Target, a ChrB N-terminal domain-containing protein from Actinomycetota: MQLWLHRYVTSATVGREWVVLSHRLPREPSGPRTTVWRRLRRMGVASFGDGVVGLPADARTREELEWVAADVVAAGGRAGVWLARPVTAEHEQQLLAEMTAARAEEYLALAEAAEQAAGLAGDERTRELRRLRRELRAVTRRDFTSPPQRDDAERAVARLGRPAGGAGVEQARATTAGPA

Starting binder, a 125-residue nanobody: QVQLQESGGGLVQAGGSLRLSCAASGRTLSVYDVGWYRQAPGKEREFVATISRYGSTNYADSVKGRFTISRDNAKNTVYLQMNSLKPEDTAVYYCAAALSIFDEAPDFPEAYDYWGQGTQVTVSS

Computed backbone of the complex, before any changes:
């Protein structure tokens, strides 16, 4: 079918390179495994299975995965870093879909937490807003696909940042209560 | 948004068996790693078993050969079959889920974002 081949050839896989990390760490001690796990999660990697992960390649993502590989080796593990292209458009679409689904889950959780925080006031509201802003920035930094849930999360956090009521009175109080 | 609900706990005689279930709602578990953890009174929460999205399993040494973790993605549920139960297995059992990154599920609790409310297992001598 010419249509299916055309879609395959002309799909959104337009020659994007991926930086791919293959790694294995000793089971003990657990500290290096926890540290590497946290770093890879923070980067928003796509999973290839069997200890293999990847990111769309650029100078930053390549450098970050090379640092992870160095840390794996320093901890007594094995690691390799490659530049690669998925052979098929379907494979690349699956990787991007997994990354998108992960970010969407994170944005939905942020939006939900912001809406639940709408009933908070005073210092408790300020602490929660600060936390949610930090998390929103972190999720955005690992977001390569900009799913629509991003806008929902941004709006929900922004709404939480507006005064809870009595805007004139709250505005005056807020401007005098904020230490600089 | 993944909501996890444990069930199947209860009182059982030493040497007996129980099967715990962890049913998920809100999201499918098919792309999640799932773990079972337990906490006895006055003790820290400890790892029991994990199963990756790919089916790879791992067990704490104290339960190897007696417990079996499994998943049924069609039912959006993970199970812990507990055989040859001992009084030291008495605890609240929690299931936990995290988006999968690797072919093995992490055995440290910090990896897991979603937690159930727990189900009590009591093993009498």

The site comprises a largely basic and hydrophobic helical stretch of the target (R33 to R41), a strand and loop region (V45 to V53), and a glutamate-rich helical stretch (E98 to E112). Numbering runs sequentially along each chain, without an antibody scheme. All structures and binding outcomes here are computed predictions, not experimental measurements. Each step mutates the working design, the best so far, which is initially the starting nanobody.

## Step 1: R53F

Binder R53, in CDR2, only grazes target E98. With phenylalanine in its place, predicted binding is sharply down. The mutant cannot be placed reliably, so its contacts offer no explanation, though lost attraction to the glutamate is plausible. R53 stays.

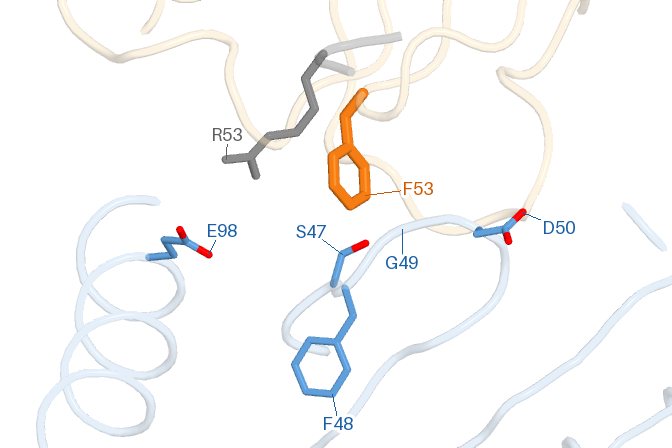
R53F near target S47, D50 and E98, with the old side chain gray, the new one orange and target residues blue. Dashes in these pictures mark polar contacts in a single prediction; the discussion ignores those that don't recur across predictions.

## Step 2: R27W

Tryptophan replaces a CDR1 arginine that rests against target E105 and forms a salt bridge with it. Modelled binding is greatly diminished, and R27 is retained. No trustworthy complex emerges, but a bulky neutral ring presumably cannot make up for the charge pairing.

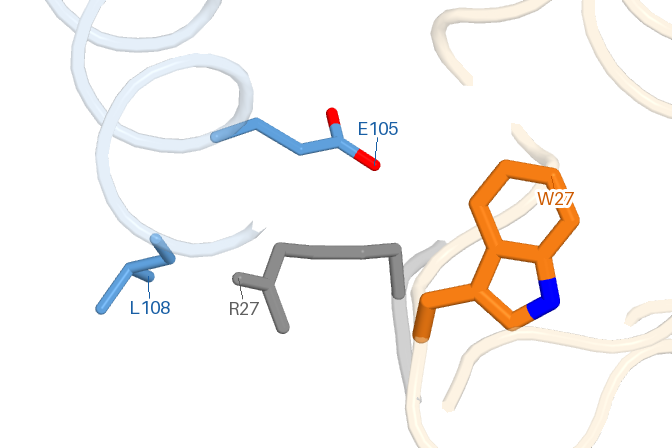
R27W beside target E105 and L108.

## Step 3: L99V

Binder L99, in CDR3, lies against target A102. The L99V mutant is expected to bind less avidly than the working design and is set aside. Its placement is uncertain; the shorter valine may fail to reach the helix.

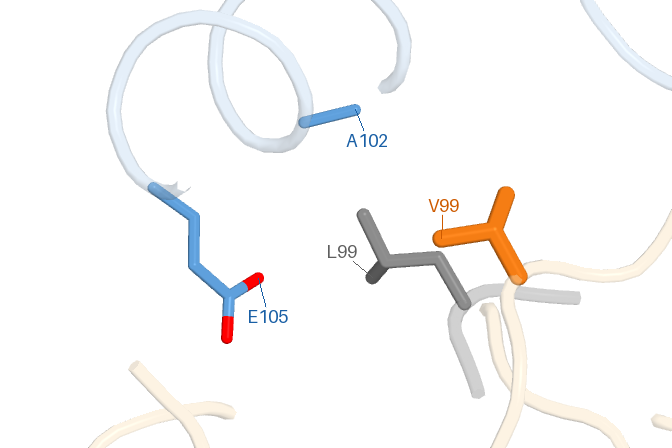
L99V with target A102 and E105.

## Step 4: D103R

Binder D103, in CDR3, touches target D50, bringing negative charges together. Judged against the working design, D103R confers essentially no change in predicted binding and is not adopted. The arginine contacts target G49, and binder R27 gains a hydrogen bond to the backbone of target L108. That charge reversal brings no benefit suggests the repulsion costs little.

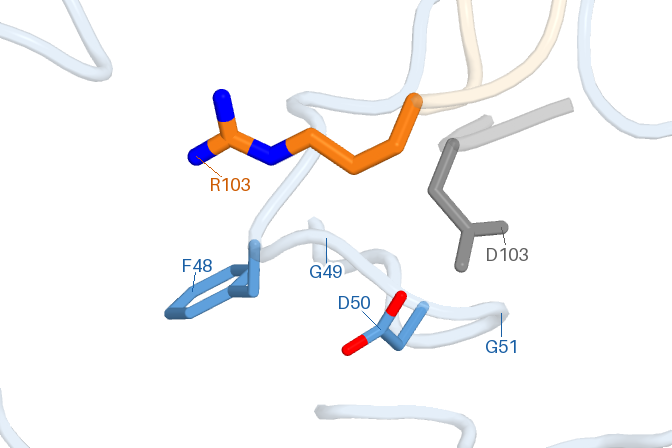
D103R alongside target F48 through G51.

## Step 5: F108I

The ring of binder F108, in CDR3, sits against target T34 and W37. With isoleucine there, computed binding falls steeply, so F108 remains. The model finds no dependable arrangement, possibly because a branched aliphatic chain cannot reproduce the aromatic packing.

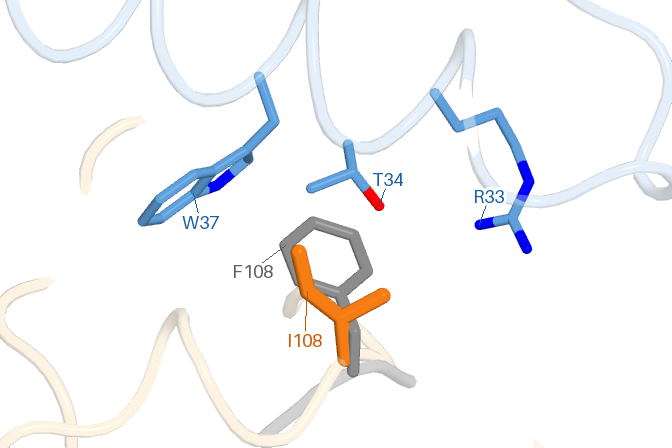
F108I near target R33, T34 and W37.

## Step 6: D103G

Glycine removes the binder's acidic side chain from beside target D50. Predicted binding is roughly preserved, and the working design stands. The backbone of G103 hydrogen-bonds to target S47. Any benefit from this bond may be offset by lost packing or a more flexible loop.

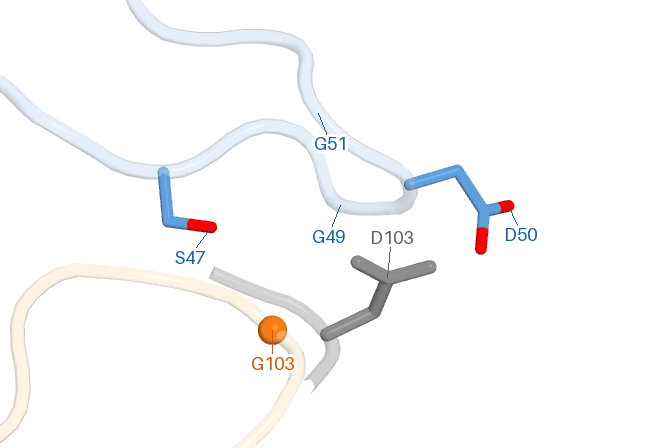
D103G with target S47, G49, D50 and G51.

## Step 7: Y32H

Binder Y32, in CDR1, makes only marginal contact with target E105. The Y32H mutant is expected to bind about as well as the working design and is not carried forward. Histidine has no persistent partner on the target, suggesting that the tyrosine contributes little in this complex.

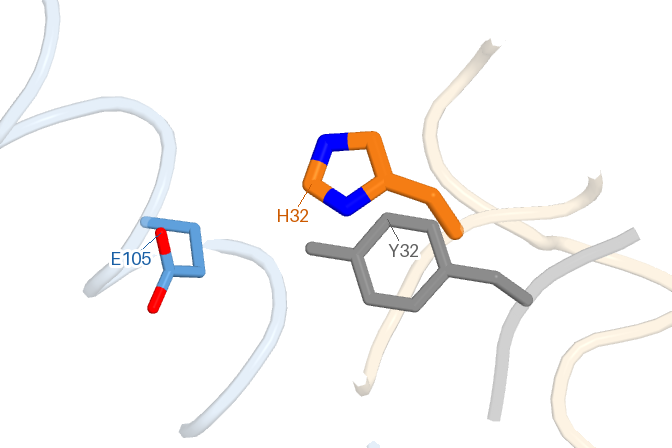
Y32H and target E105.

## Step 8: F102L

Binder F102, in CDR3, nestles among target H23, W37, L40 and V53. Relative to the working design, F102L confers greatly improved predicted binding, and the mutant becomes the new working design. Leucine keeps only the contact with target W37, so the contacts alone do not explain the gain. A smaller hydrophobic side chain may let the loop, and the nanobody with it, settle more comfortably.

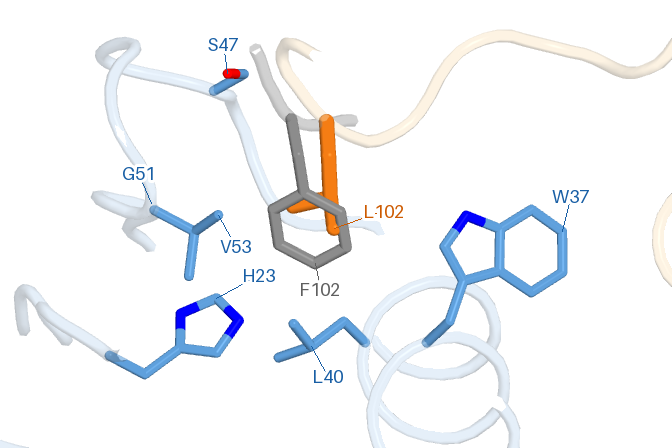
F102L among target H23, W37, L40 and V53.

## Step 9: D103H

In the F102L background, binder D103 touches target G49 and hydrogen-bonds to the backbone of target D50, still close to its negative charge. With histidine, predicted binding is up, and the working design becomes F102L/D103H.

H103 lies against target G49 and D50, and binder Y54 gains contact with target S47. Less favorably, binder E104 approaches the like-charged target D50, and the backbone of binder A111 loses a hydrogen bond to target R41. Since arginine and glycine also remove the acid without benefit, the fit of the ring may matter more than charge relief, although those mutants lack F102L.

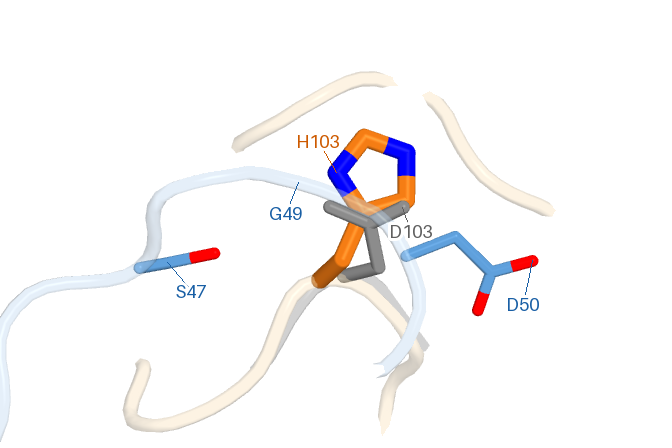
D103H beside target S47, G49 and D50.

## Step 10: F108I

Isoleucine again replaces binder F108, which still contacts target T34 and W37 in the double mutant. Modelled binding is severely diminished, and the mutation is dropped. I108 reaches target T34 but no longer W37. The same outcome in both backgrounds points to packing against the tryptophan as the likely role of the ring.

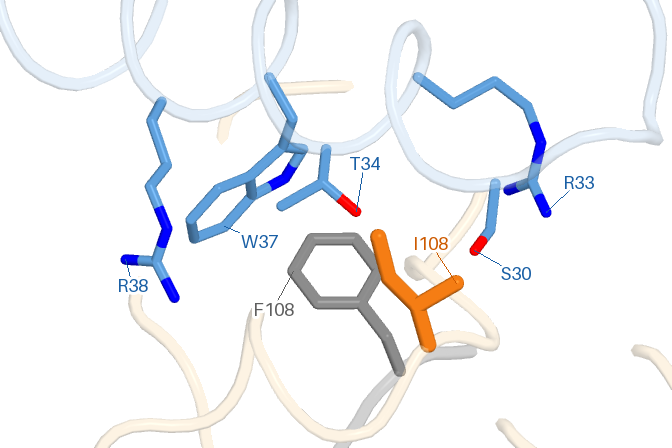
F108I with target R33, T34, W37 and R38.

## Step 11: F108L

Leucine now takes the place of the same ring against target T34 and W37. The mutant is expected to bind far less avidly than the working design, which keeps F108. L108 touches only target T34, and the nanobody shifts. Its CDR2 gains polar contacts, including a salt bridge from R53 to target E98, while binder R27 loses target L108 and E112 and binder V31 loses target E105. Hydrophobicity alone appears insufficient at position 108.

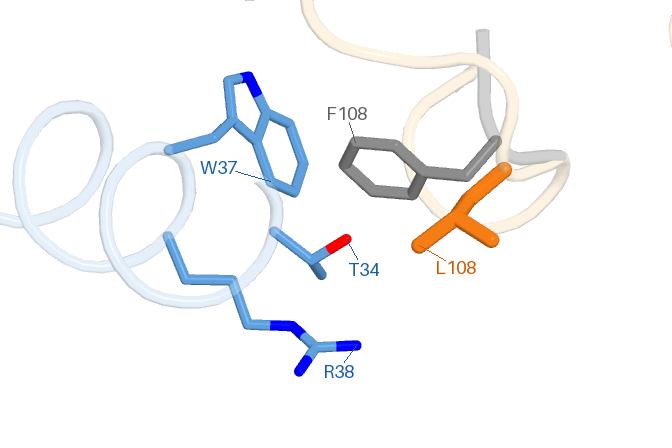
F108L near target T34, W37 and R38.

## Step 12: R53E

Binder R53 now rests against target E98. Compared with the working design, R53E confers much weaker predicted binding and is rejected. The new glutamate holds no lasting contact. Binder F108 picks up target R33, but binder Y54 and H103 part from target S47 and D50, respectively. Repulsion from target E98 probably unsettles this side of the interface.

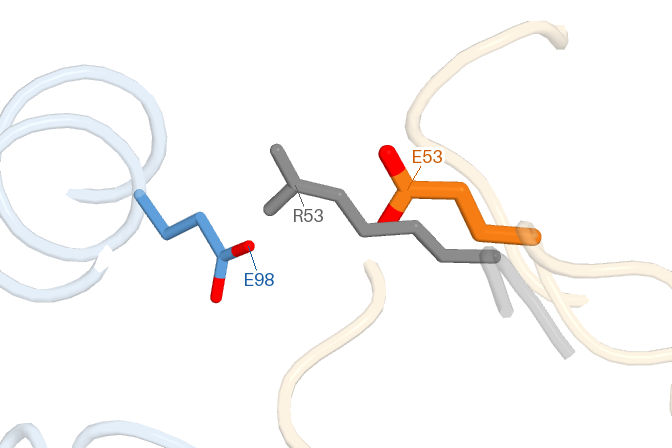
R53E and target E98.

## Step 13: R27N

Binder R27 now forms salt bridges with target E105 and E112 and leans on target L108. With asparagine, computed binding is far down, so the arginine stays. N27 manages only a hydrogen bond to target E105. Together with R27W, this suggests a need for both reach and positive charge.

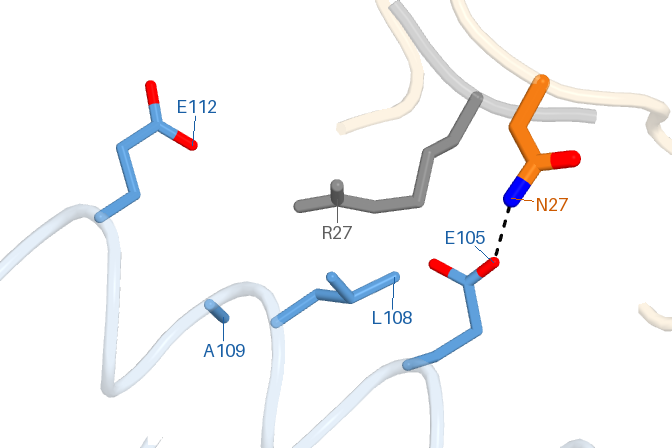
R27N beside target E105, L108, A109 and E112.

## Step 14: P106W

Tryptophan replaces a CDR3 proline that lies against target W37. Predicted binding is greatly diminished, and P106 is retained. W106 instead meets R27 of the target, and the nanobody moves. New contacts form, including a salt bridge from binder E110 to target R38, but binder Q1 and R27 both lose target E112. The compact, rigid proline probably supports a loop shape that tryptophan disrupts.

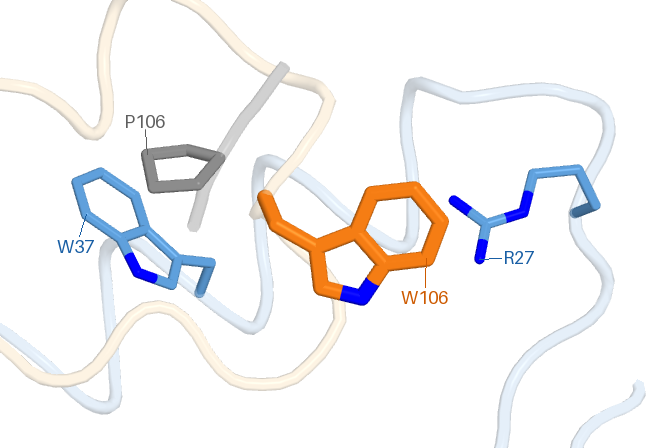
P106W with target R27 and W37.

## Step 15: Y32V

In the working design, binder Y32 both presses against and hydrogen-bonds to target E105. The Y32V mutant is expected to bind much less avidly and is discarded. Valine makes no stable contact, and binder V31 and Y54 lose target E105 and S47, respectively, although binder F108 gains target R33. The contrast with Y32H may reflect the tyrosine's closer engagement in this background, or histidine's retention of a ring.

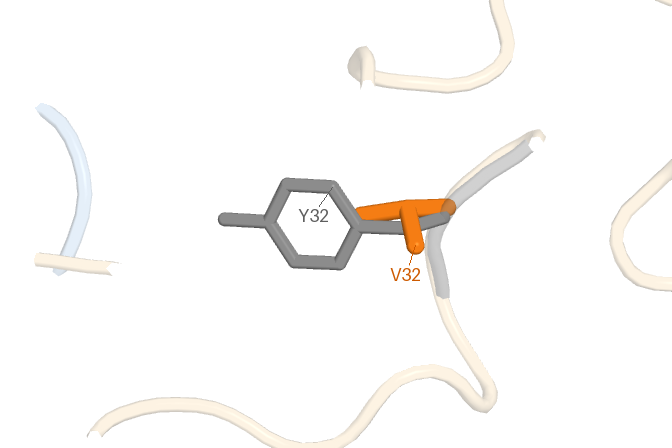
Y32V, with the previous binder superposed on the new pose and no target residue near enough to draw.

## Step 16: L99M

Binder L99 now fits against target A102, E105 and E106. Judged against the working design, L99M confers diminished predicted binding and is not kept. Methionine retains target A102 and E105 but loses E106. Given the result for valine as well, leucine's combination of length and branching seems to suit this surface.

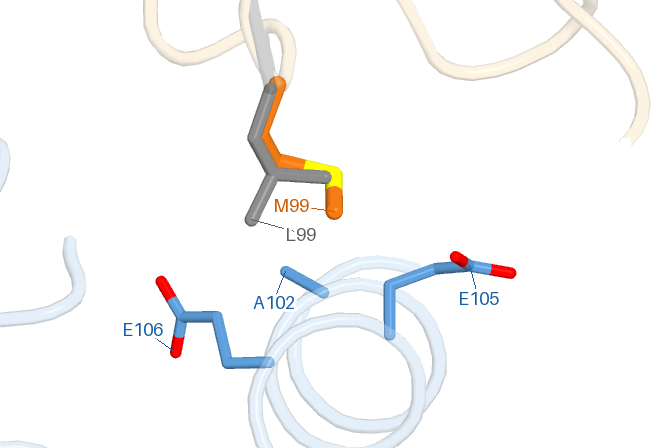
L99M near target A102, E105 and E106.

## Step 17: R53D

Aspartate replaces the CDR2 arginine that touches target E98. Modelled binding is steeply down, leaving the working design unchanged. D53 finds no steady partner, binder Y54 loses target S47, and binder H103 loses target G49 and D50. New contacts from the binder's L102 backbone to target S47 and from binder F108 to target R33 apparently do not compensate. Phenylalanine, glutamate and aspartate all remove a positive charge near target E98, the likeliest common cause.

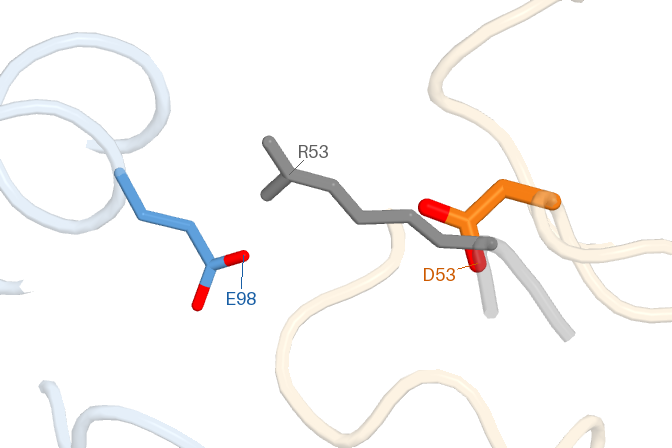
R53D and target E98.

## The resulting design

The best design overall is F102L/D103H, predicted to bind far better than the starting nanobody, with a confidently modelled interface.

Final sequence: QVQLQESGGGLVQAGGSLRLSCAASGRTLSVYDVGWYRQAPGKEREFVATISRYGSTNYADSVKGRFTISRDNAKNTVYLQMNSLKPEDTAVYYCAAALSILHEAPDFPEAYDYWGQGTQVTVSS

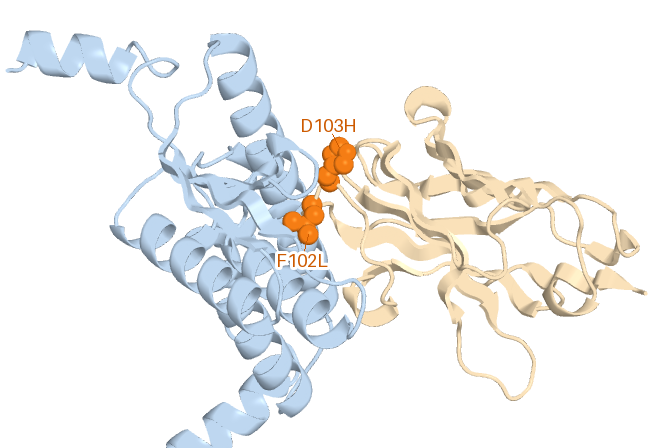
The whole final complex, with the target pale blue, the binder pale orange and the side chains changed by F102L/D103H as orange spheres.

The predictions favor a binder that surrounds target W37 with closely fitted nonpolar side chains from CDR3: an aromatic ring at 108, proline at 106, and leucine in preference to phenylalanine at 102. Binder I101 and A111 join this cluster, and binder D107 and D113 form flanking salt bridges with target R33 and R41, although these positions are untested. Beside target G49 and D50, histidine is favored at binder position 103, at least alongside L102.

Along the target's acidic helix, the predictions favor binder arginines at 27, for target E105 and E112, and at 53, for target E98. They also favor tyrosine at 32 to hydrogen-bond with target E105, and leucine at 99 to cover target A102, E105 and E106. They disfavor losing either arginine, placing an aliphatic side chain at 108 or a bulky one at 106, shortening 32 to valine, and exchanging the leucine at 99 for valine or methionine.